Interviewer: What is the target, and where does the binder sit?

Designer: The target is a Corynebacterium phospholipase, possibly one domain of it. A nanobody is modelled against a largely hydrophobic helical surface and a neighbouring glycine-rich loop. All structures and changes in binding are computed predictions, unconfirmed by measurement.

Interviewer: The target sequence is: MIYSLETRDMPGYGNWCGPGHSGPGAPINTLDSLCQKHDKCYGSRGYFACSCDRELVQGIRKNRGKFNGVGENAMALAIATYFNSALCNPLA

The starting nanobody, numbered sequentially rather than by an antibody scheme, is: QVQLVESGGGLVQAGGSLRLSCAASGNLGSIYLVGWYRQTPGSQRELVATILIVIGSDAGNTNYVDSVKGRFTISGDNAKNTVYLQMSSLKPEDTAVYYCNLRQFRRASVRYDSYWGQGTQVTVSS

Predicted starting complex, target first:
Amino acid sequence: MIYSLETRDMPGYGNWCGPGHSGPGAPINTLDSLCQKHDKCYGSRGYFACSCDRELVQGIRKNRGKFNGVGENAMALAIATYFNSALCNPLA
Amino acid sequence: QVQLVESGGGLVQAGGSLRLSCAASGNLGSIYLVGWYRQTPGSQRELVATILIVIGSDAGNTNYVDSVKGRFTISGDNAKNTVYLQMSSLKPEDTAVYYCNLRQFRRASVRYDSYWGQGTQVTVSS
């Protein structure tokens, strides 16, 4: 009897967005490059840095029109919405 | 963990309607993205529609692929943790197994957890 209700996606949207490790490899699209920049931003400014989250959200807004297809656009909106409301460290 | 159960599939004649349900349980968080995908044998799953759910907000933002715009409507009932796909003006090419996917973001990154249901068959006869 198969009754499992848990199905897990394969890792990642691109190399830098989504579950799993940061990288390796070059970003695969515009959204993935913004995720990479955010990941590196936390590395340099500290985990949860509000400035990093703000730059990610602004980067998504600035790059409207460069996201390809419904999936990339839906993910870009989800990420911007999440980080626009997420708790962060205001001293960084 | 999150669990998803799809329901509402079945056999319907072309021009007919069906409503699919994706019932979610577990710790969903306050912001999550739900997508309906469909798959025919020998092909990859293709995205159909998405809804971004924000708890405490009145409406979720929706997106549709061109082939279903004007025919399919995605919606949510946050009180029931359920997302629906209302399918109208069904065509034989809509025949597929339909899956729901839920992606929730971790607090500290652009990483997300992704969960799939088992799927529900939709068959549209000509």
């Amino acid at each position: 009897m198969i009754y499992s209700l848990e199905t897990r996606d394969m890792p990642g949207y691109g190399n830098w967005c989504g579950p799993g490790h940061s990288g390796p490899g070059a970003p695969i699209n515009t959204l993935d490059s913004l995720c990479q920049k955010h990941d590196k931003c936390y590395g340099s400014r500290g985990y949860f840095a509000c400035s990093c989250d703000r730059e990610l959200v602004q980067g998504i807004r600035k790059n409207r029109g460069k996201f390809n297809g419904v999936g990339e656009n839906a993910m870009a909106l989800a990420i911007a919405t999440y980080f626009n409301s997420a708790l962060c460290n205001p001293l960084a | 963990q999150v669990q998803l159960v799809e329901s509402g599939g079945g056999l319907v004649q072309a021009g007919g309607s069906l409503r699919l349900s994706c019932a979610a349980s577990g710790n969903l968080g306050s912001i999550y993205l739900v997508g309906w995908y469909r798959q025919t044998p020998g092909s990859q799953r293709e995205l159909v529609a998405t809804i971004l759910i924000v708890i405490g907000s009145d409406a979720g933002n929706t997106n549709y692929v061109d082939s279903v715009k004007g025919r399919f409507t995605i919606s949510g009932d946050n009180a029931k943790n359920t997302v629906y796909l209302q399918m109208s003006s069904l065509k034989p090419e809509d025949t597929a197994v339909y899956y729901c996917n839920l992606r929730q973001f971790r607090r500290a990154s652009v990483r997300y957890d992704s969960y799939w249901g088992q799927g529900t068959q939709v068959t549209v006869s000509s």

What does Y112F, in the binder's CDR3 loop, do?

Designer: Predicted binding is about unchanged from the baseline, our best design so far. Both rings lie against target G18, P19 and M75, suggesting the hydroxyl is dispensable. Phenylalanine adds target Y13, but the pose shifts and other contacts drop away. The mutation is not kept.

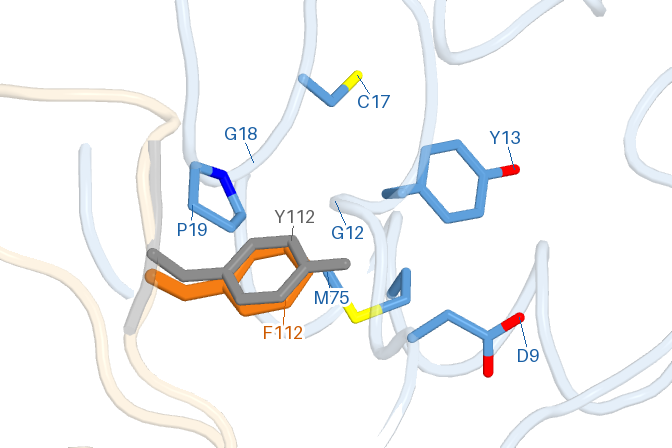
Y112F with target Y13, G18, P19 and M75, showing the old side chain in gray, the new in orange and the target in blue. Each close-up shows one of several predicted models, with close polar atoms joined by dashes; the text goes by what most predictions agree on, which may be fewer bonds.

Interviewer: And R111K, next door?

Designer: It performs about the same in silico, so the baseline stays. Arginine hydrogen-bonds to target S22 and the backbone of G18, G20 and H21, whereas lysine only grazes that loop. Binder W116 gains target M10, but the contacts don't explain why losing those bonds costs so little.

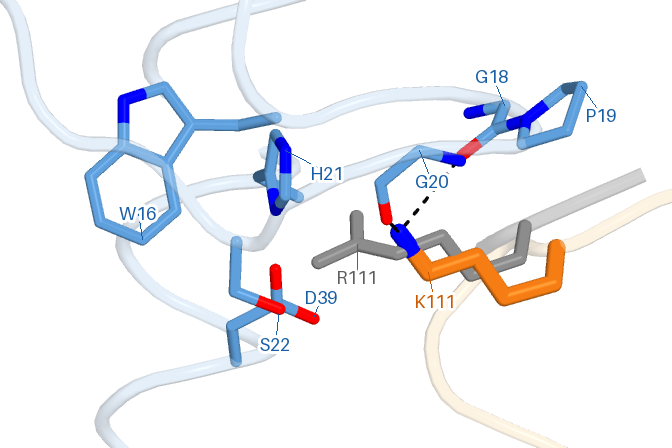
R111K with target G18, G20, H21 and S22.

Interviewer: What about V54L in CDR2, with R106Q and A108S in CDR3?

Designer: Predicted binding is reduced. In the baseline, binder V54 skims target T81, R106 bonds through its backbone to target Y82, and A108 rests on target F48. The variant cannot be placed reliably, and no single mutation can be blamed.

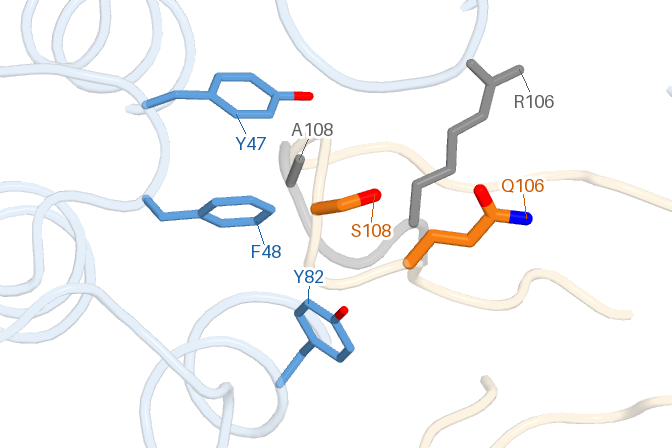
A108S and R106Q laid onto the earlier pose, with target Y47, F48 and Y82.

Interviewer: How does Y112R fare?

Designer: It underperforms badly in silico, with no dependable pose. A flexible, charged side chain replaces the ring lying against target P19 and M75. Since phenylalanine is tolerated, this spot probably prefers an aromatic or hydrophobic partner.

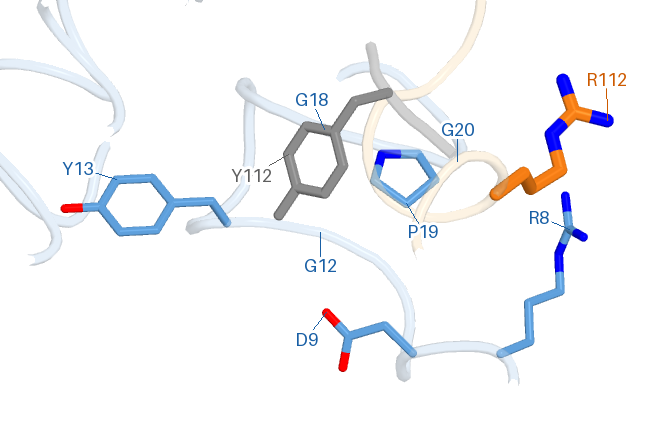
Y112R laid onto the earlier pose, with target R8, D9, Y13 and P19.

Interviewer: And R107L, also in CDR3?

Designer: The predicted effect is strongly negative. Binder R107 has a backbone hydrogen bond to target Y82, which leucine could in principle keep. That contact doesn't explain the drop, and the new pose is too uncertain to interpret.

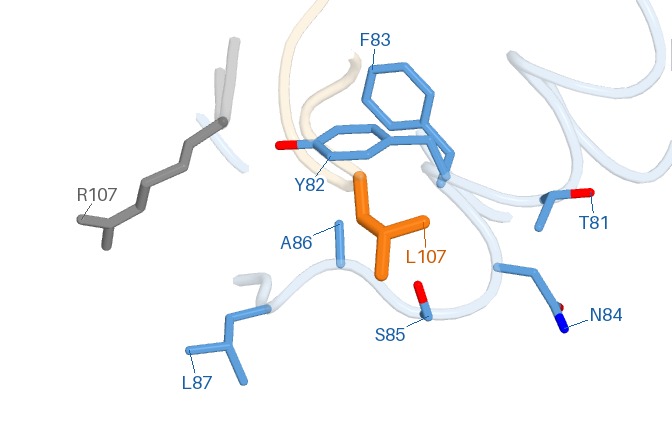
R107L laid onto the earlier pose, with target Y82, S85 and L87.

Interviewer: What happens with I31A in CDR1, plus R107Y and S114P in CDR3?

Designer: Predicted binding is greatly reduced, and no trustworthy pose emerges. Alanine trims a side chain resting on target T81, tyrosine removes a charge, and proline constrains the backbone near target D9. Any of these could contribute. The starting design remains the baseline.

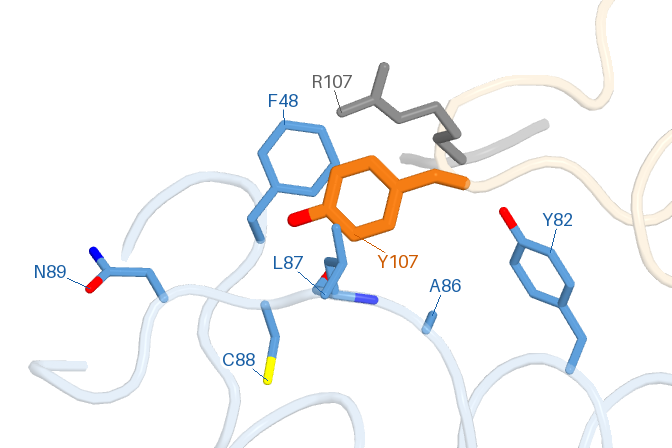
R107Y laid onto the earlier pose, with target F48, Y82 and L87.

Interviewer: What does S109K do in CDR3?

Designer: It leaves predicted binding essentially unchanged and is not carried forward. Serine just brushes target F83, while lysine makes a salt bridge with target D39 and a hydrogen bond to S22. Binder R111 loses its bond to target G18, however, which may offset the gain.

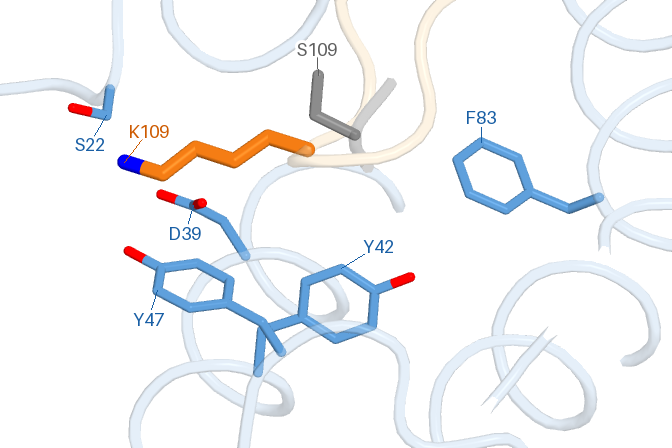
S109K with target S22, D39 and F83.

Interviewer: How about A108G, V110T and Y112F in one step?

Designer: This combination outperforms the baseline in silico and replaces it. Threonine is about valine's size and still touches target C35 and F83, but it carries a hydroxyl. It now hydrogen-bonds to the backbone of target W16 and pairs backbone to backbone with G18. Binder G108 gives up firm contact with target F48, F112 adds target M10, and R111 gains target N15 and W16. A closer fit to the target loop is plausible, but no mutation can take sole credit.

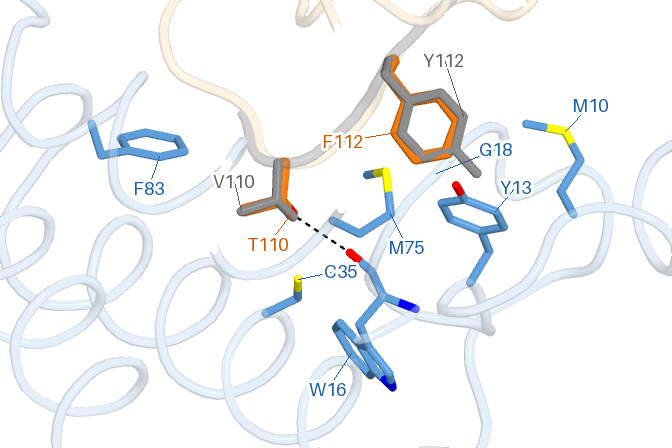
V110T and Y112F with target M10, W16, G18, C35, M75 and F83.

Interviewer: And S30R, over in CDR1?

Designer: Predicted binding is improved, and the mutation joins the baseline. Serine has no consistent partner, whereas the longer arginine hydrogen-bonds to target S85. That extra reach may be the benefit, although binder R111 loses its bond to target N15.

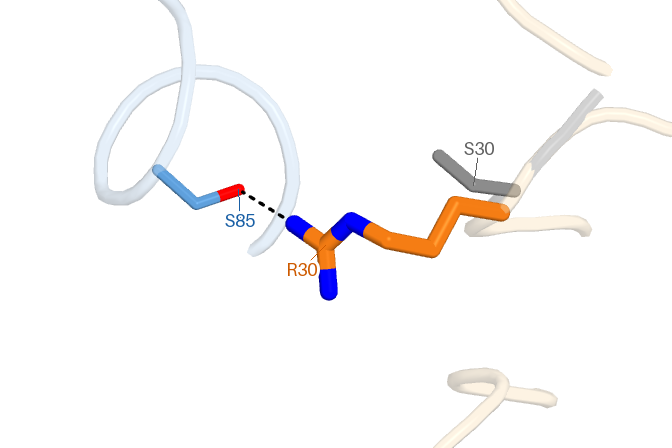
S30R with target S85.

Interviewer: Back in CDR3, what about F105V, G108F and S109E?

Designer: Together they have a large negative predicted effect, leaving the pose unresolved. Binder F105 spans target M75, A78, I79 and Y82, a hydrophobic patch that valine probably cannot cover. But the step also puts a bulky ring in place of glycine and adds a negative charge, so the causes are entangled.

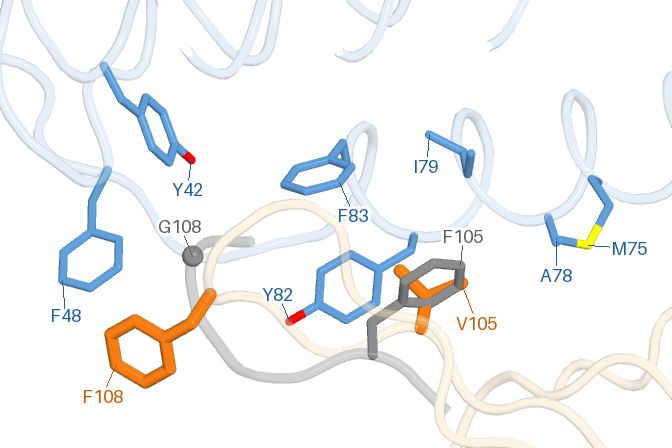
F105V and G108F with target F48, M75, A78, I79 and Y82.

Interviewer: And S109F on its own?

Designer: Predicted binding is sharply reduced. Serine lightly touches target Y82 and F83, while phenylalanine settles against target Y47. Binder R107 gains a backbone bond to target Y82, and binder N63 loses target V70. These changes hardly explain such a fall, though a rigid ring may fit less easily than serine or flexible lysine.

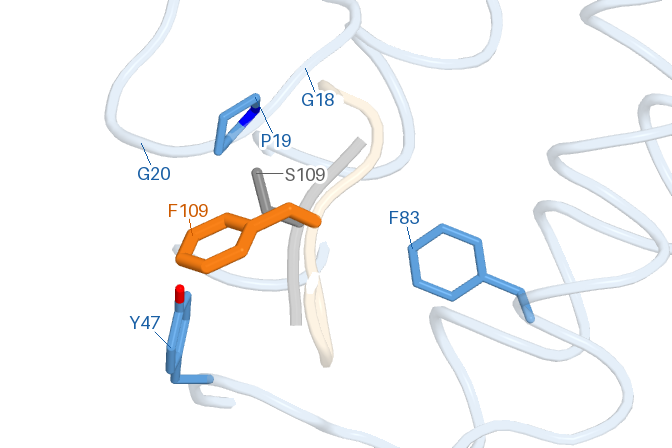
S109F with target Y47 and F83.

Interviewer: What does R103L do, near the start of CDR3?

Designer: The predicted effect is positive, making this the new baseline. Before this step, arginine touches target P11 and hydrogen-bonds to its backbone. Leucine instead meets target M75, a suitably nonpolar partner. Binder R111 gains bonds to the backbone of target G14, N15 and C17, while binder L33 and F105 leave M75 and binder R106 loses its bond to target Y82. The benefit may therefore come from a wider resettling.

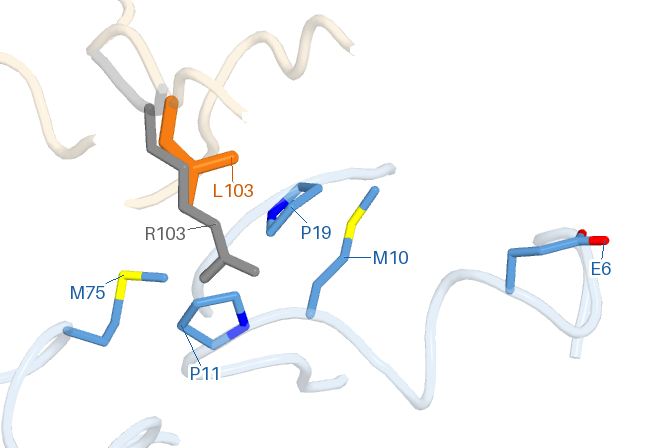
R103L with target P11 and M75.

Interviewer: How does R111Q compare with that?

Designer: It underperforms in silico. Arginine now bonds to the backbone of target G14, N15, C17, G18, P19 and H21. Shorter, neutral glutamine bonds only to target W16 and H21, and binder R30 loses target S85. Given lysine's earlier result, the loop's carbonyls may favor a long, positive side chain.

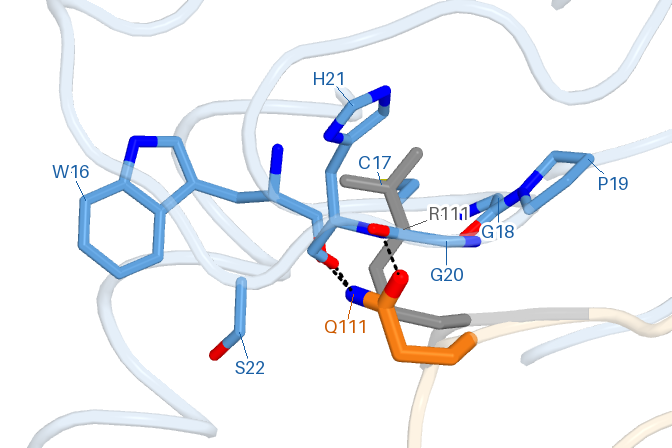
R111Q with target W16, C17, G18, P19 and H21.

Interviewer: And R106N, in the same binder loop?

Designer: Predicted binding is reduced. Both side chains only skim target Y82, so the effect looks indirect. The pose shifts: binder T110 gains target Y42 but loses its bond to W16, and binder F105 and R107 lose target A78 and F48, respectively.

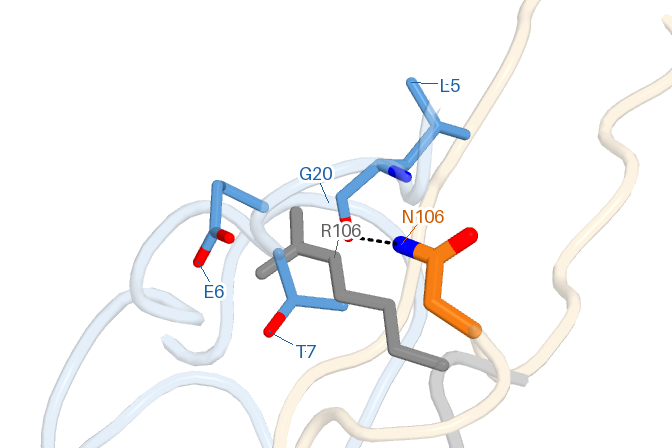
R106N with target L5, E6, T7 and G20.

Interviewer: What about T110D?

Designer: Its predicted effect is negative. Threonine's bonds to target W16 and G18 and its contacts with C35 and F83 give way to a contact with P19, in a shifted pose. Binder R111 also loses part of its network. A carboxylate is probably unwelcome in a partly nonpolar niche that accepts valine or threonine.

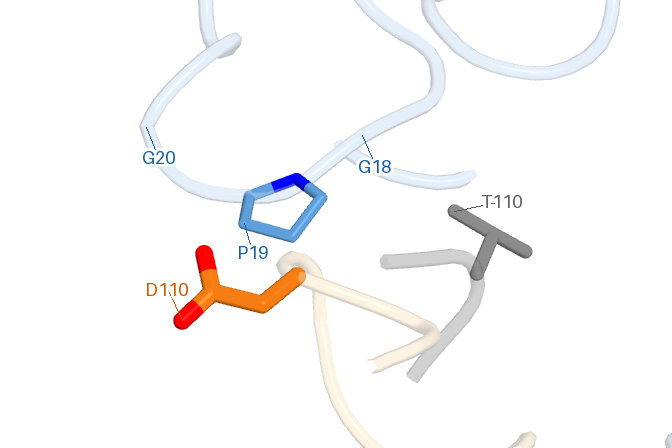
T110D with target G18, P19 and G20, the old binder laid onto the new pose.

Interviewer: And L103F?

Designer: It underperforms the baseline in silico, so leucine stays. Phenylalanine retains target M75 and adds P11 and P19, while binder R111 gains a bond to target G20. The added contacts don't explain the result, though the larger ring may fit awkwardly.

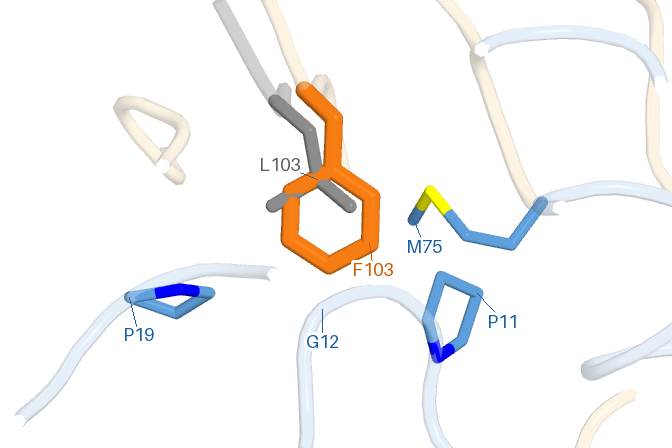
L103F with target P11, P19 and M75.

Interviewer: Which design comes out best?

Designer: The one carrying S30R, R103L, A108G, V110T and Y112F. Its predicted binding is greatly improved over the start, and its interface is modelled with confidence.

Its sequence is: QVQLVESGGGLVQAGGSLRLSCAASGNLGRIYLVGWYRQTPGSQRELVATILIVIGSDAGNTNYVDSVKGRFTISGDNAKNTVYLQMSSLKPEDTAVYYCNLLQFRRGSTRFDSYWGQGTQVTVSS

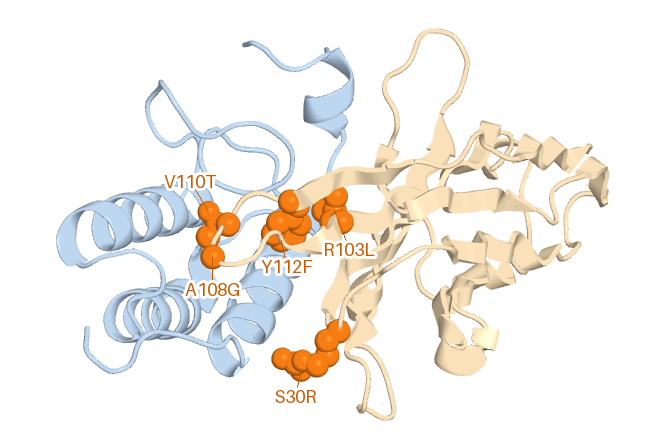
The final complex, with the target pale blue, the binder pale orange and side chains that differ from the start as orange spheres.

Interviewer: So what does this target want from a binder?

Designer: The predictions favor a CDR3 that hydrogen-bonds to the backbone of the glycine-rich loop while covering the hydrophobic surface beside it. On the binder, that means a small, neutral threonine at 110, a long, positive side chain at 111, an aromatic ring at 112 and leucine at 103. Binder F105, I31, L33 and L52 cover the target helix from A74 to Y82, and arginine at binder position 30 reaches target S85.

They disfavor aspartate at 110, glutamine at 111, arginine at 112 and phenylalanine at 103 or 109. They also favor keeping binder R106 and R107, since every variant replacing either underperforms in silico, however modest their contacts look.